A binder that lands on a patch of mixed chemistry has several jobs at once: it must cover hydrophobic side chains, accommodate the charges beside them and avoid stranding the polar backbone groups it shields from water. The site on this target, a helix-turn-helix DNA binding domain protein from Stormageddonvirus, posed that problem. Its helices and short loops set methionine, leucine and alanine among acidic residues and lysines.

Target sequence: MTTTTEPKKPPRFATGALVAHNLRRLRTETGMSQKDFSDLCHASGLAWSPARMSNAETNAVPVNAIHELVALRDLLSKLLDRHVSLDEFFEPVPDGEPDLA

Starting design, a 90-residue minibinder: MSPEERRERRRRQLLRNLRIAAYAERQAKRRLEGAKALLQLVRDDIAEQGASEELDEAERSAEQSVAEKRSGYQAGIALVARIEEALRQV

Backbone model:
Amino acid sequence: MTTTTEPKKPPRFATGALVAHNLRRLRTETGMSQKDFSDLCHASGLAWSPARMSNAETNAVPVNAIHELVALRDLLSKLLDRHVSLDEFFEPVPDGEPDLA
Amino acid sequence: MSPEERRERRRRQLLRNLRIAAYAERQAKRRLEGAKALLQLVRDDIAEQGASEELDEAERSAEQSVAEKRSGYQAGIALVARIEEALRQV
Repeated sequence: MTTTTEPKKPPRFATGALVAHNLRRLRTETGMSQKDFSDLCHASGLAWSPARMSNAETNAVPVNAIHELVALRDLLSKLLDRHVSLDEFFEPVPDGEPDLA
Repeated sequence: MSPEERRERRRRQLLRNLRIAAYAERQAKRRLEGAKALLQLVRDDIAEQGASEELDEAERSAEQSVAEKRSGYQAGIALVARIEEALRQV
């Protein structure tokens, strides 16, 4: 946990680890691999490679622009057939994963 | 959930994914067509007015835009094909 052992300047979105975690959770709910989802992003005007997607989901290269979060949210909302708010990228990680899906 | 119910849920998700991907592919094609049209307008201006530093830069920018839009369109094509194959395997 890079944020617990050595202080770092906060990213533009303050909690990059939460965004990374929630992006991975939401993408996984769509059933699309990182490659599939990056191709969808690319076709939709957000030119993310599979490597960029992986780096966002591991917080190695955080999502740091609002227009990127909006584009991702819009695609996820359509794919999941529900409203996904930008707030979902900042949902706290539960202590101990719930057993129920 | 029974195996049949799990298969049905997967199929529904894949069909939704296909619909979204197919729409994205169509829009990517339209963006590519627009970028090509813009490039042609810049090239027509060069032919009419002669080259200049500003027009040469506009041409390079338009050419890069065409390349980017083509790459997005090709990504959409490949994605749709992969989803269609996944549906055949459900």

All structures and outcomes described here were predicted by computation, and none was measured in an experiment.

The starting design met the target with two helices. Helix 1 presented Gln13, Arg16, Asn17, Ile20, Ala24, Ala28 and Arg31, while helix 2 presented Ala75, Leu79 and Arg82. The target had a Leu79 of its own, which lay against helix 1. Each step made a substitution in the current lead, initially the starting design, and was compared with it.

## Step 1: A75L

A75L, in helix 2, ranked far worse than the starting design. The binder's Ala75 had rested against target Asp39 and His42, but with leucine there, no reliable arrangement of the complex emerged. A methyl group may have been about all the hydrophobic bulk that this polar spot could take. The substitution was dropped.

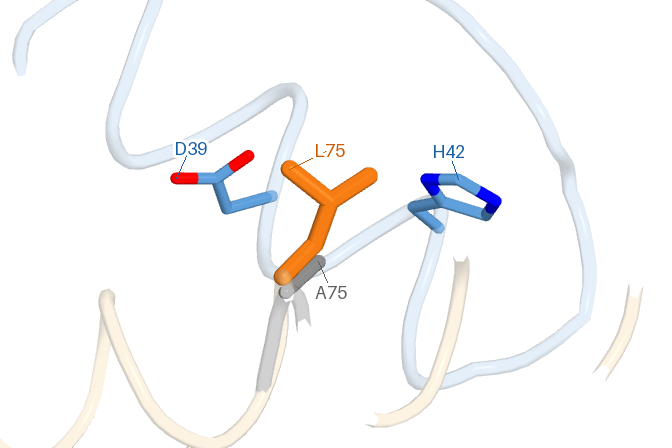
A75L laid onto the earlier design's pose, with the old side chain in gray, the new one in orange and target Asp39 and His42 in blue. Throughout, dashed lines are the polar contacts of just the one model drawn; only those that persist from model to model count as bonds in the text.

## Step 2: Q13M

With Q13M in helix 1, the design ranked far worse and was set aside. The binder's Gln13 had touched target Thr30 and hydrogen-bonded to the backbone of target Leu79, whereas the variant could not be placed with any certainty. Methionine is close to glutamine in size but has no amide, which suggests that the polar tip mattered.

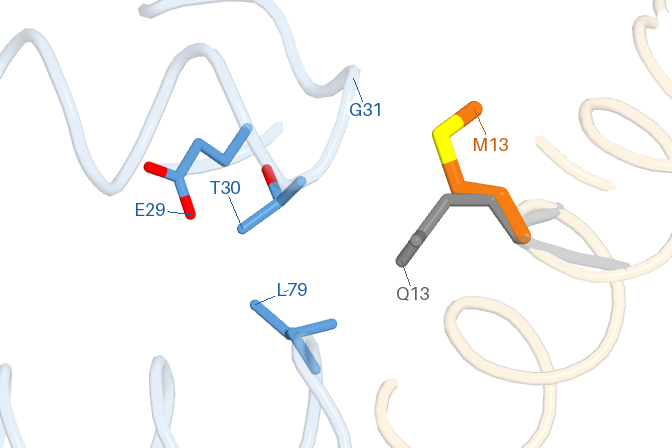
Q13M laid onto the earlier design's pose, with target Glu29, Thr30, Gly31 and Leu79.

## Step 3: G76L

G76L ranked worse, so glycine stayed. In helix 2, Gly76 had only grazed target Ala43, and adding a leucine side chain left the binder's position uncertain. A glycine at an interface can look like a gap waiting to be filled, but this one may have been what let the helix approach so closely.

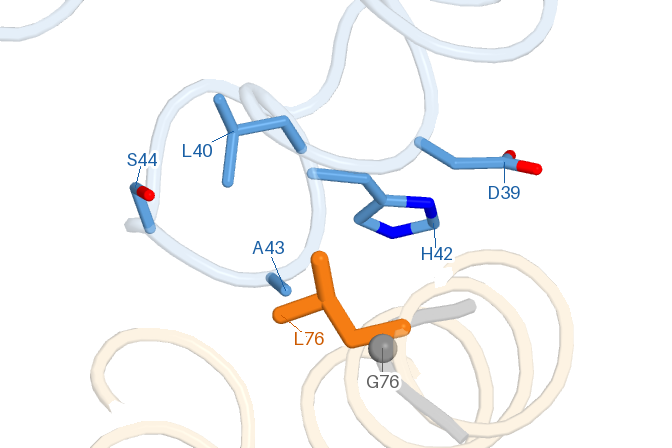
G76L superimposed on the earlier design's pose, with target Asp39, Leu40, His42, Ala43 and Ser44.

## Step 4: I20F

The helix 1 substitution I20F ranked worse and was not kept. The binder's Ile20 had nestled among target Leu40, Lys78 and Leu79, a natural home for an aliphatic side chain, since even lysine has a hydrocarbon stem. The phenylalanine variant had no well-defined placement. Its ring was hydrophobic too, so size or shape was the likelier problem.

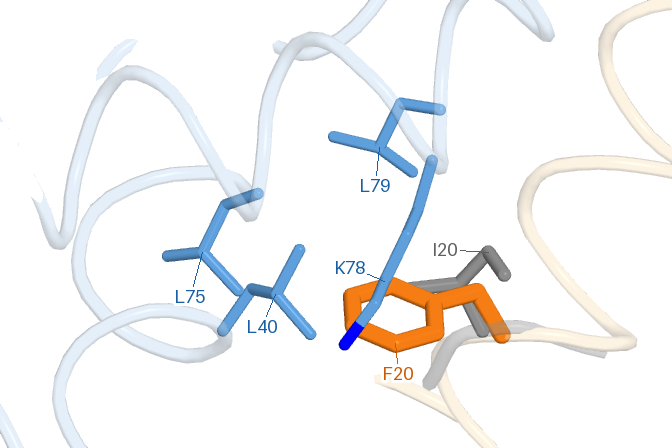
I20F with target Leu40, Leu75, Lys78 and Leu79.

## Step 5: L79V

Shortening a helix 2 side chain with L79V gave a design that ranked worse. The binder's Leu79 had lain across target Met32, Asp36, Asp39 and Leu40, and with valine the docking became unreliable. Valine has less reach and, being branched next to the backbone, is less comfortable in a helix. Either could have contributed, and leucine was retained.

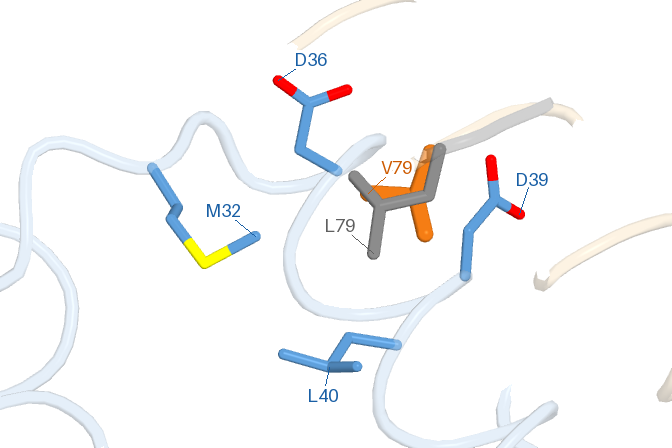
The binder's L79V with target Met32, Asp36, Asp39 and Leu40.

## Step 6: A28S

A28S ranked about the same as the current lead, which stayed in place. Alanine and serine both sat against target Ala43 from this point on helix 1. The added hydroxyl was apparently small enough to fit, but it found no new partner on the target.

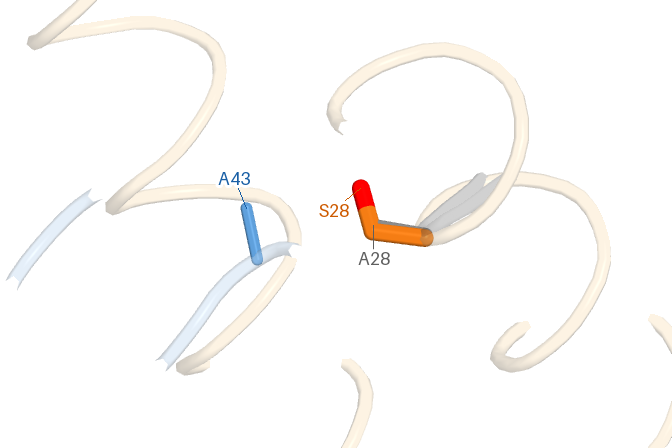
A28S beside target Ala43.

## Step 7: G72A

The ranking hardly moved with G72A, and the substitution was not adopted. Gly72, in helix 2, had brushed target His42 and Ala43. The alanine variant sat on the target in a different way, with no consistent contact from the new residue. The tie therefore did not show that a methyl group would fit the original arrangement.

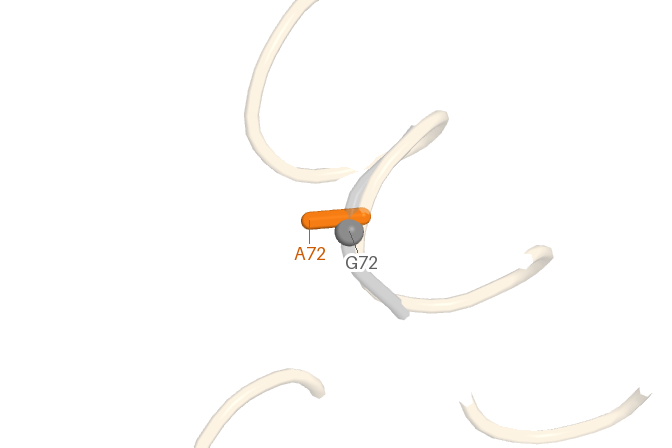
G72A with the old binder laid onto the new pose and no target residue close enough to draw.

## Step 8: R16M

R16M, in helix 1, ranked roughly level with the current lead. The binder's Arg16 had leaned on target Leu79 and Asp81, and methionine did the same. A long, flexible side chain seemed sufficient in this design, with or without a positive charge. Arginine stayed.

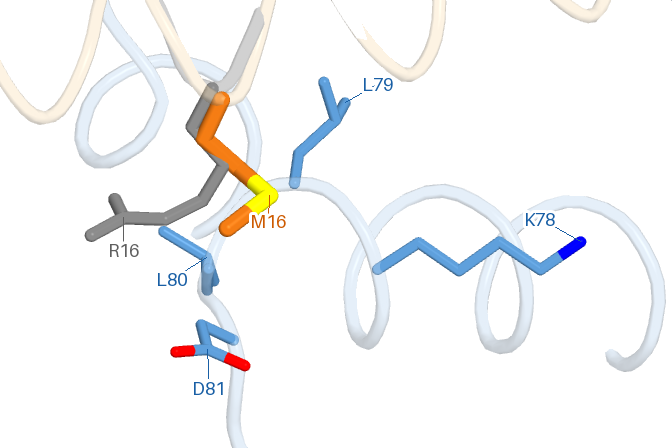
R16M with target Lys78, Leu79, Leu80 and Asp81.

## Step 9: Q13Y

Q13Y ranked worse, leaving the starting design as the current lead. Where the binder's Gln13 had met target Thr30 and the backbone of target Leu79, tyrosine gave no dependable picture of the complex. Tyrosine can form hydrogen bonds, but only from the far end of a rigid ring. Together with the methionine result, this suggested a need for a polar group at glutamine's reach.

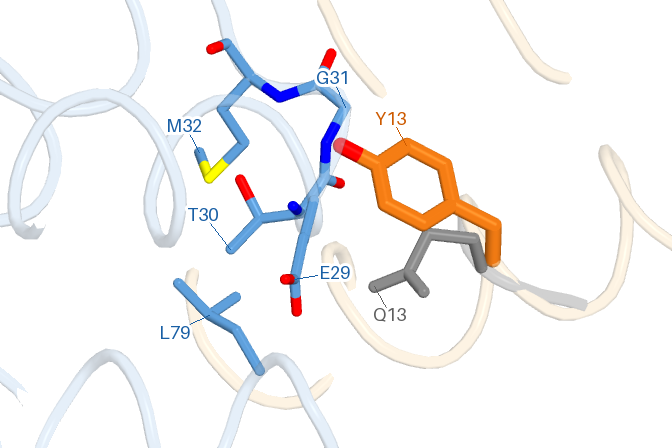
Q13Y laid onto the earlier design's pose, with target Glu29, Thr30, Gly31, Met32 and Leu79.

## Step 10: N17Q

Lengthening a helix 1 side chain with N17Q produced a design that ranked better and became the current lead. Like asparagine, Gln17 hydrogen-bonded to the backbone of target Thr30 and lay against Met32, although the contact with target Leu79 was absent in this prediction.

Its neighbours on the binder adjusted as well. Gln13 gave up its packing against target Thr30 and moved its hydrogen bond from the backbone of target Leu79 to that of Thr30, while Arg16 gained a salt bridge with target Asp81. The extra methylene may have let this stretch settle more comfortably, and glutamine also favors helices more than asparagine does.

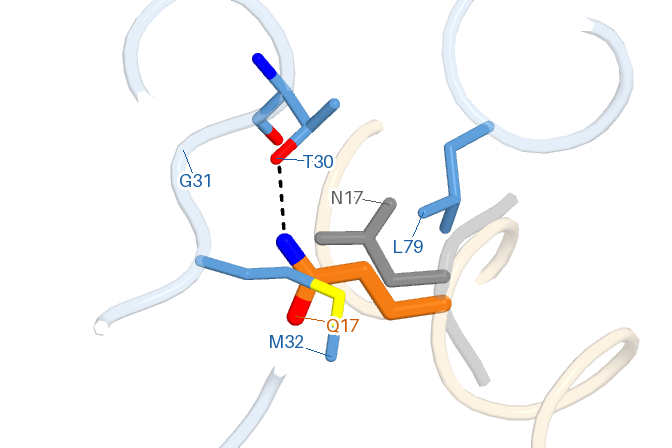
N17Q with target Thr30, Gly31, Met32 and Leu79.

## Step 11: R19D

The charge reversal R19D ranked better and was carried forward with N17Q. Neither residue at this helix 1 position made a lasting contact with the target, so the contacts did not explain the gain. One possibility is that an acidic residue eased charge repulsion within a helix crowded with arginines.

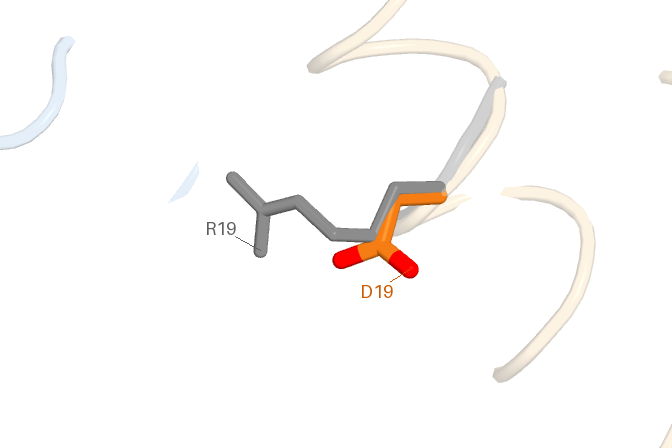
R19D, with no target residue near enough to be drawn.

## Step 12: I20T

I20T ranked far worse than the current lead and was discarded. Threonine touched the same target residues as isoleucine had: Leu40, Lys78 and Leu79. It probably covered them less well, being smaller, and it brought a hydroxyl into largely nonpolar surroundings. Since phenylalanine had also lost ground, the position appeared to need both hydrophobicity and a particular fit.

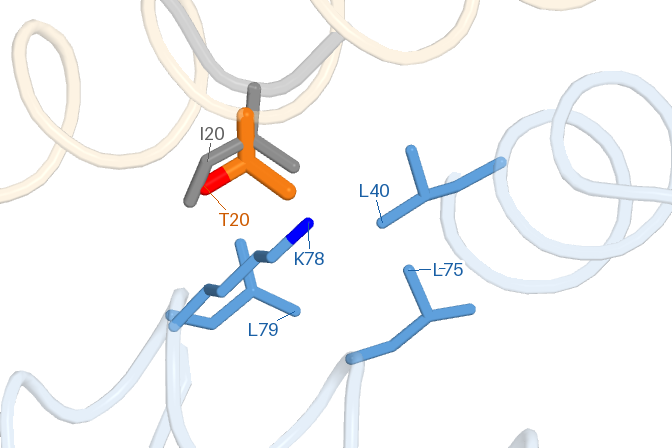
I20T among target Leu40, Leu75, Lys78 and Leu79.

## Step 13: L79Y

With L79Y, the design ranked far worse, and leucine again stayed. The binder's Leu79 had covered target Met32, Asp36, Asp39 and Leu40, but the variant docked differently and its tyrosine found no steady partner. A smaller and a larger replacement had now both fared poorly, suggesting that this surface was closely matched to leucine's shape.

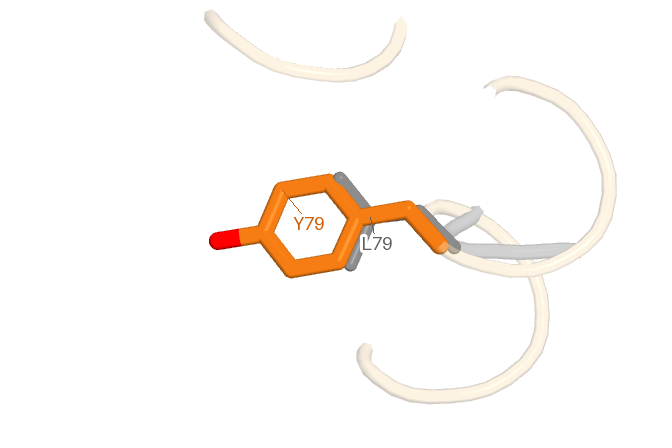
The binder's L79Y, with the old binder laid onto the new pose and no target residue close enough to show.

## Step 14: L38H

L38H, further along helix 1, ranked far better, making N17Q+R19D+L38H the current lead. Neither leucine nor histidine engaged the target in any consistent way, so direct contacts could not account for this large gain. The substitution might have altered how the binder's own helices sat together, though that remained speculation.

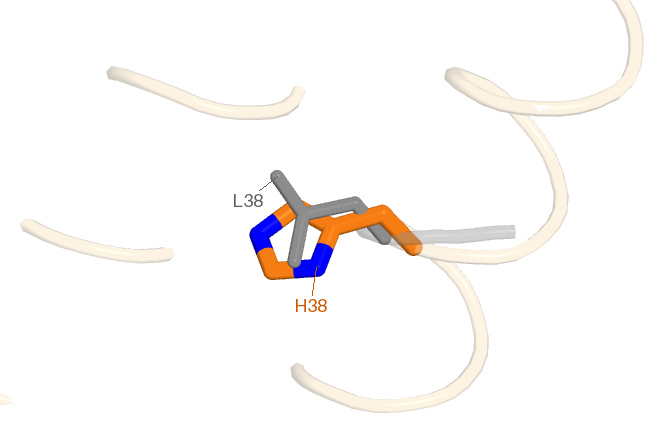
L38H, with no target residue close enough to appear.

## Step 15: R10A

Trimming helix 1 with R10A left the ranking essentially unchanged. The binder's Arg10 had made only a glancing contact with target Gly31, and alanine made no regular contact at all. That touch at the rim of the site seemed to contribute little, and the current lead was kept.

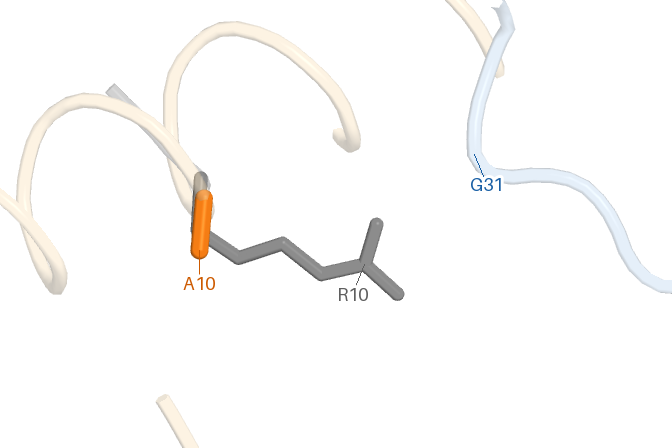
R10A near target Gly31.

## Step 16: A24F

A24F ranked on a par with the current lead and was not carried forward. In helix 1, Ala24 had touched only target Ala43, whereas phenylalanine also reached target Leu40, Ser44, Leu75 and Lys78. There was evidently room for a ring, yet the broader contact brought no advantage. The cost of covering polar groups may have offset the extra packing.

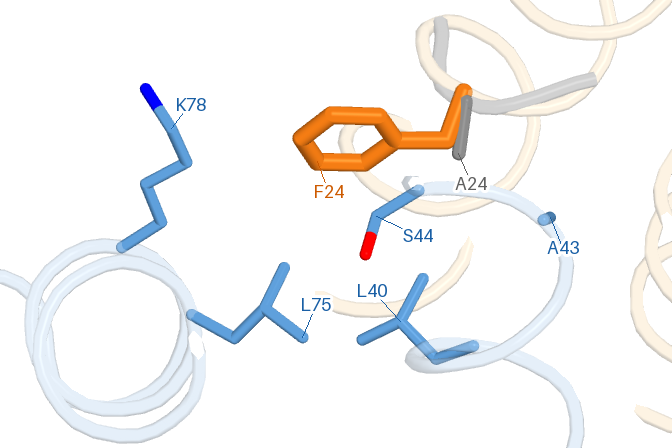
A24F with target Leu40, Ala43, Ser44, Leu75 and Lys78.

## Step 17: A28W

One helical turn further on, A28W ranked far worse and was dropped. Tryptophan kept alanine's contact with target Ala43 and added His42, but other parts of helix 1 changed. Gln13 lost its hydrogen bond to the backbone of target Thr30, Ala24 came away from target Ala43, and Arg16 traded its packing against target Leu79 for a hydrogen bond to that residue's backbone. As serine had been tolerated here, the bulky ring probably nudged the helix out of position.

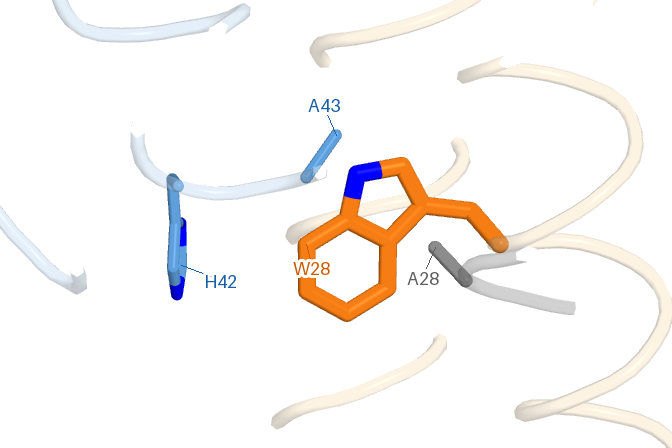
A28W beside target His42 and Ala43.

## Step 18: A22S

A22S made no appreciable difference to the ranking, so alanine remained. Neither residue at this helix 1 position held a contact with the target. A small change outside the contact surface presumably left the interface much as it was.

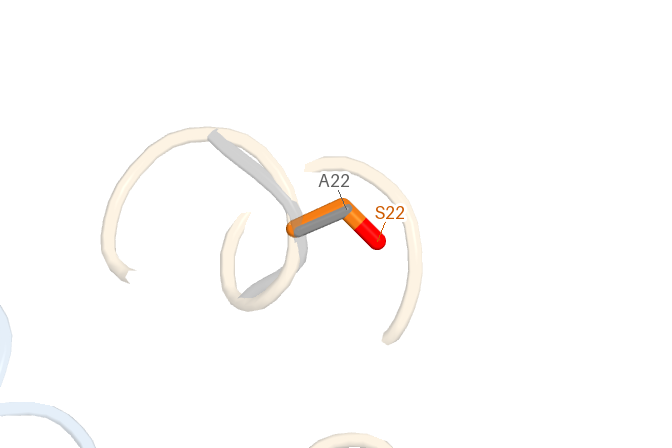
A22S, with no target residue within drawing range.

## Step 19: Q17H

The Q17H variant ranked about even with the current lead and did not replace it. In the lead, the binder's Gln17 hydrogen-bonded to the backbone of target Thr30 and by now touched target Leu79 as well as Met32. Histidine preserved all of this and added target Gly31, while the binder's Arg31 picked up a contact with target Ser44. The imidazole ring seemed a fair substitute for glutamine's amide, perhaps because both can donate a hydrogen bond from further out than asparagine can.

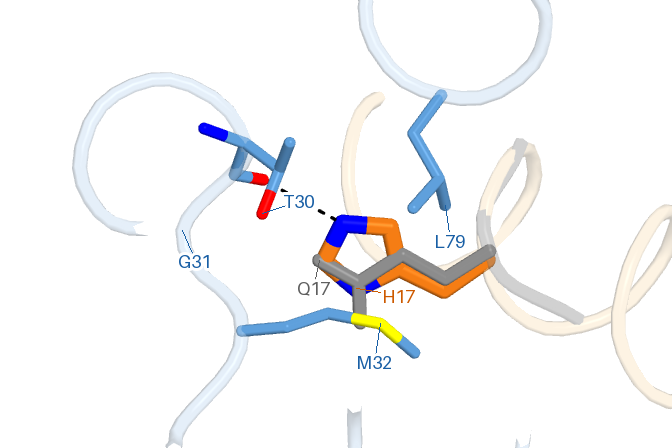
Q17H with target Thr30, Gly31, Met32 and Leu79.

## The final design

The best design overall was N17Q+R19D+L38H, which ranked far better than the start and had a well-defined predicted interface. Of its substitutions, only N17Q lay in steady contact with the target.

Final sequence: MSPEERRERRRRQLLRQLDIAAYAERQAKRRLEGAKAHLQLVRDDIAEQGASEELDEAERSAEQSVAEKRSGYQAGIALVARIEEALRQV

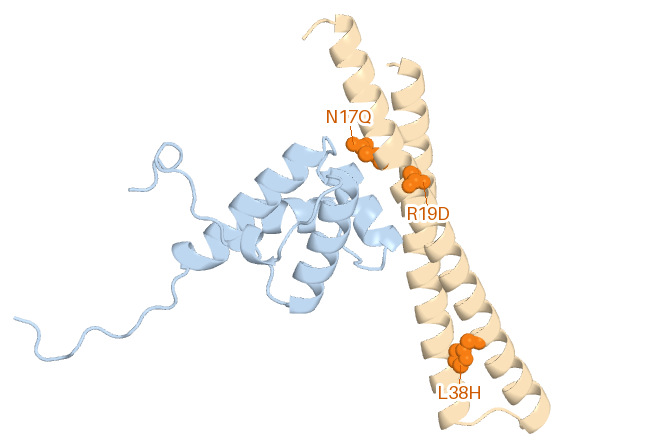
The whole final complex, with the target in pale blue, the binder in pale orange and the side chains that differ from the start as orange spheres.

## What this target wants from a binder

The predictions favored a core of medium-sized aliphatic side chains. The binder's Ile20 fitted against target Leu40, Lys78 and Leu79, and the binder's Leu79 against target Met32, Asp36, Asp39 and Leu40. At both positions, the smaller residue and the aromatic residue that were tried each ranked worse.

Beside that core, they favored polar side chains able to reach the target's backbone at Thr30: glutamine at binder position 13, and glutamine or histidine at 17. The final design also had hydrogen bonds from Arg31 to the backbone of target Ala43 and from Ser71 to target His42, and its Arg82 formed salt bridges with target Asp36 and Asp39 despite the like charge of target Lys35 nearby. These positions were never varied, so their importance was untested. Away from the contacts, aspartate at binder position 19 and especially histidine at 38 were preferred, for reasons the interface did not reveal.

Where the binder crossed the target helix bearing Asp39, His42 and Ala43, the predictions favored small residues: alanine or serine at binder position 28, alanine at 75 and glycine at 76. Position 24 accepted a ring and position 16 a methionine, both without benefit. The changes they argued against were adding bulk at 28, 75 or 76, exchanging Gln13 for a hydrophobic or aromatic residue, and reshaping the binder's aliphatic anchors at 20 and 79.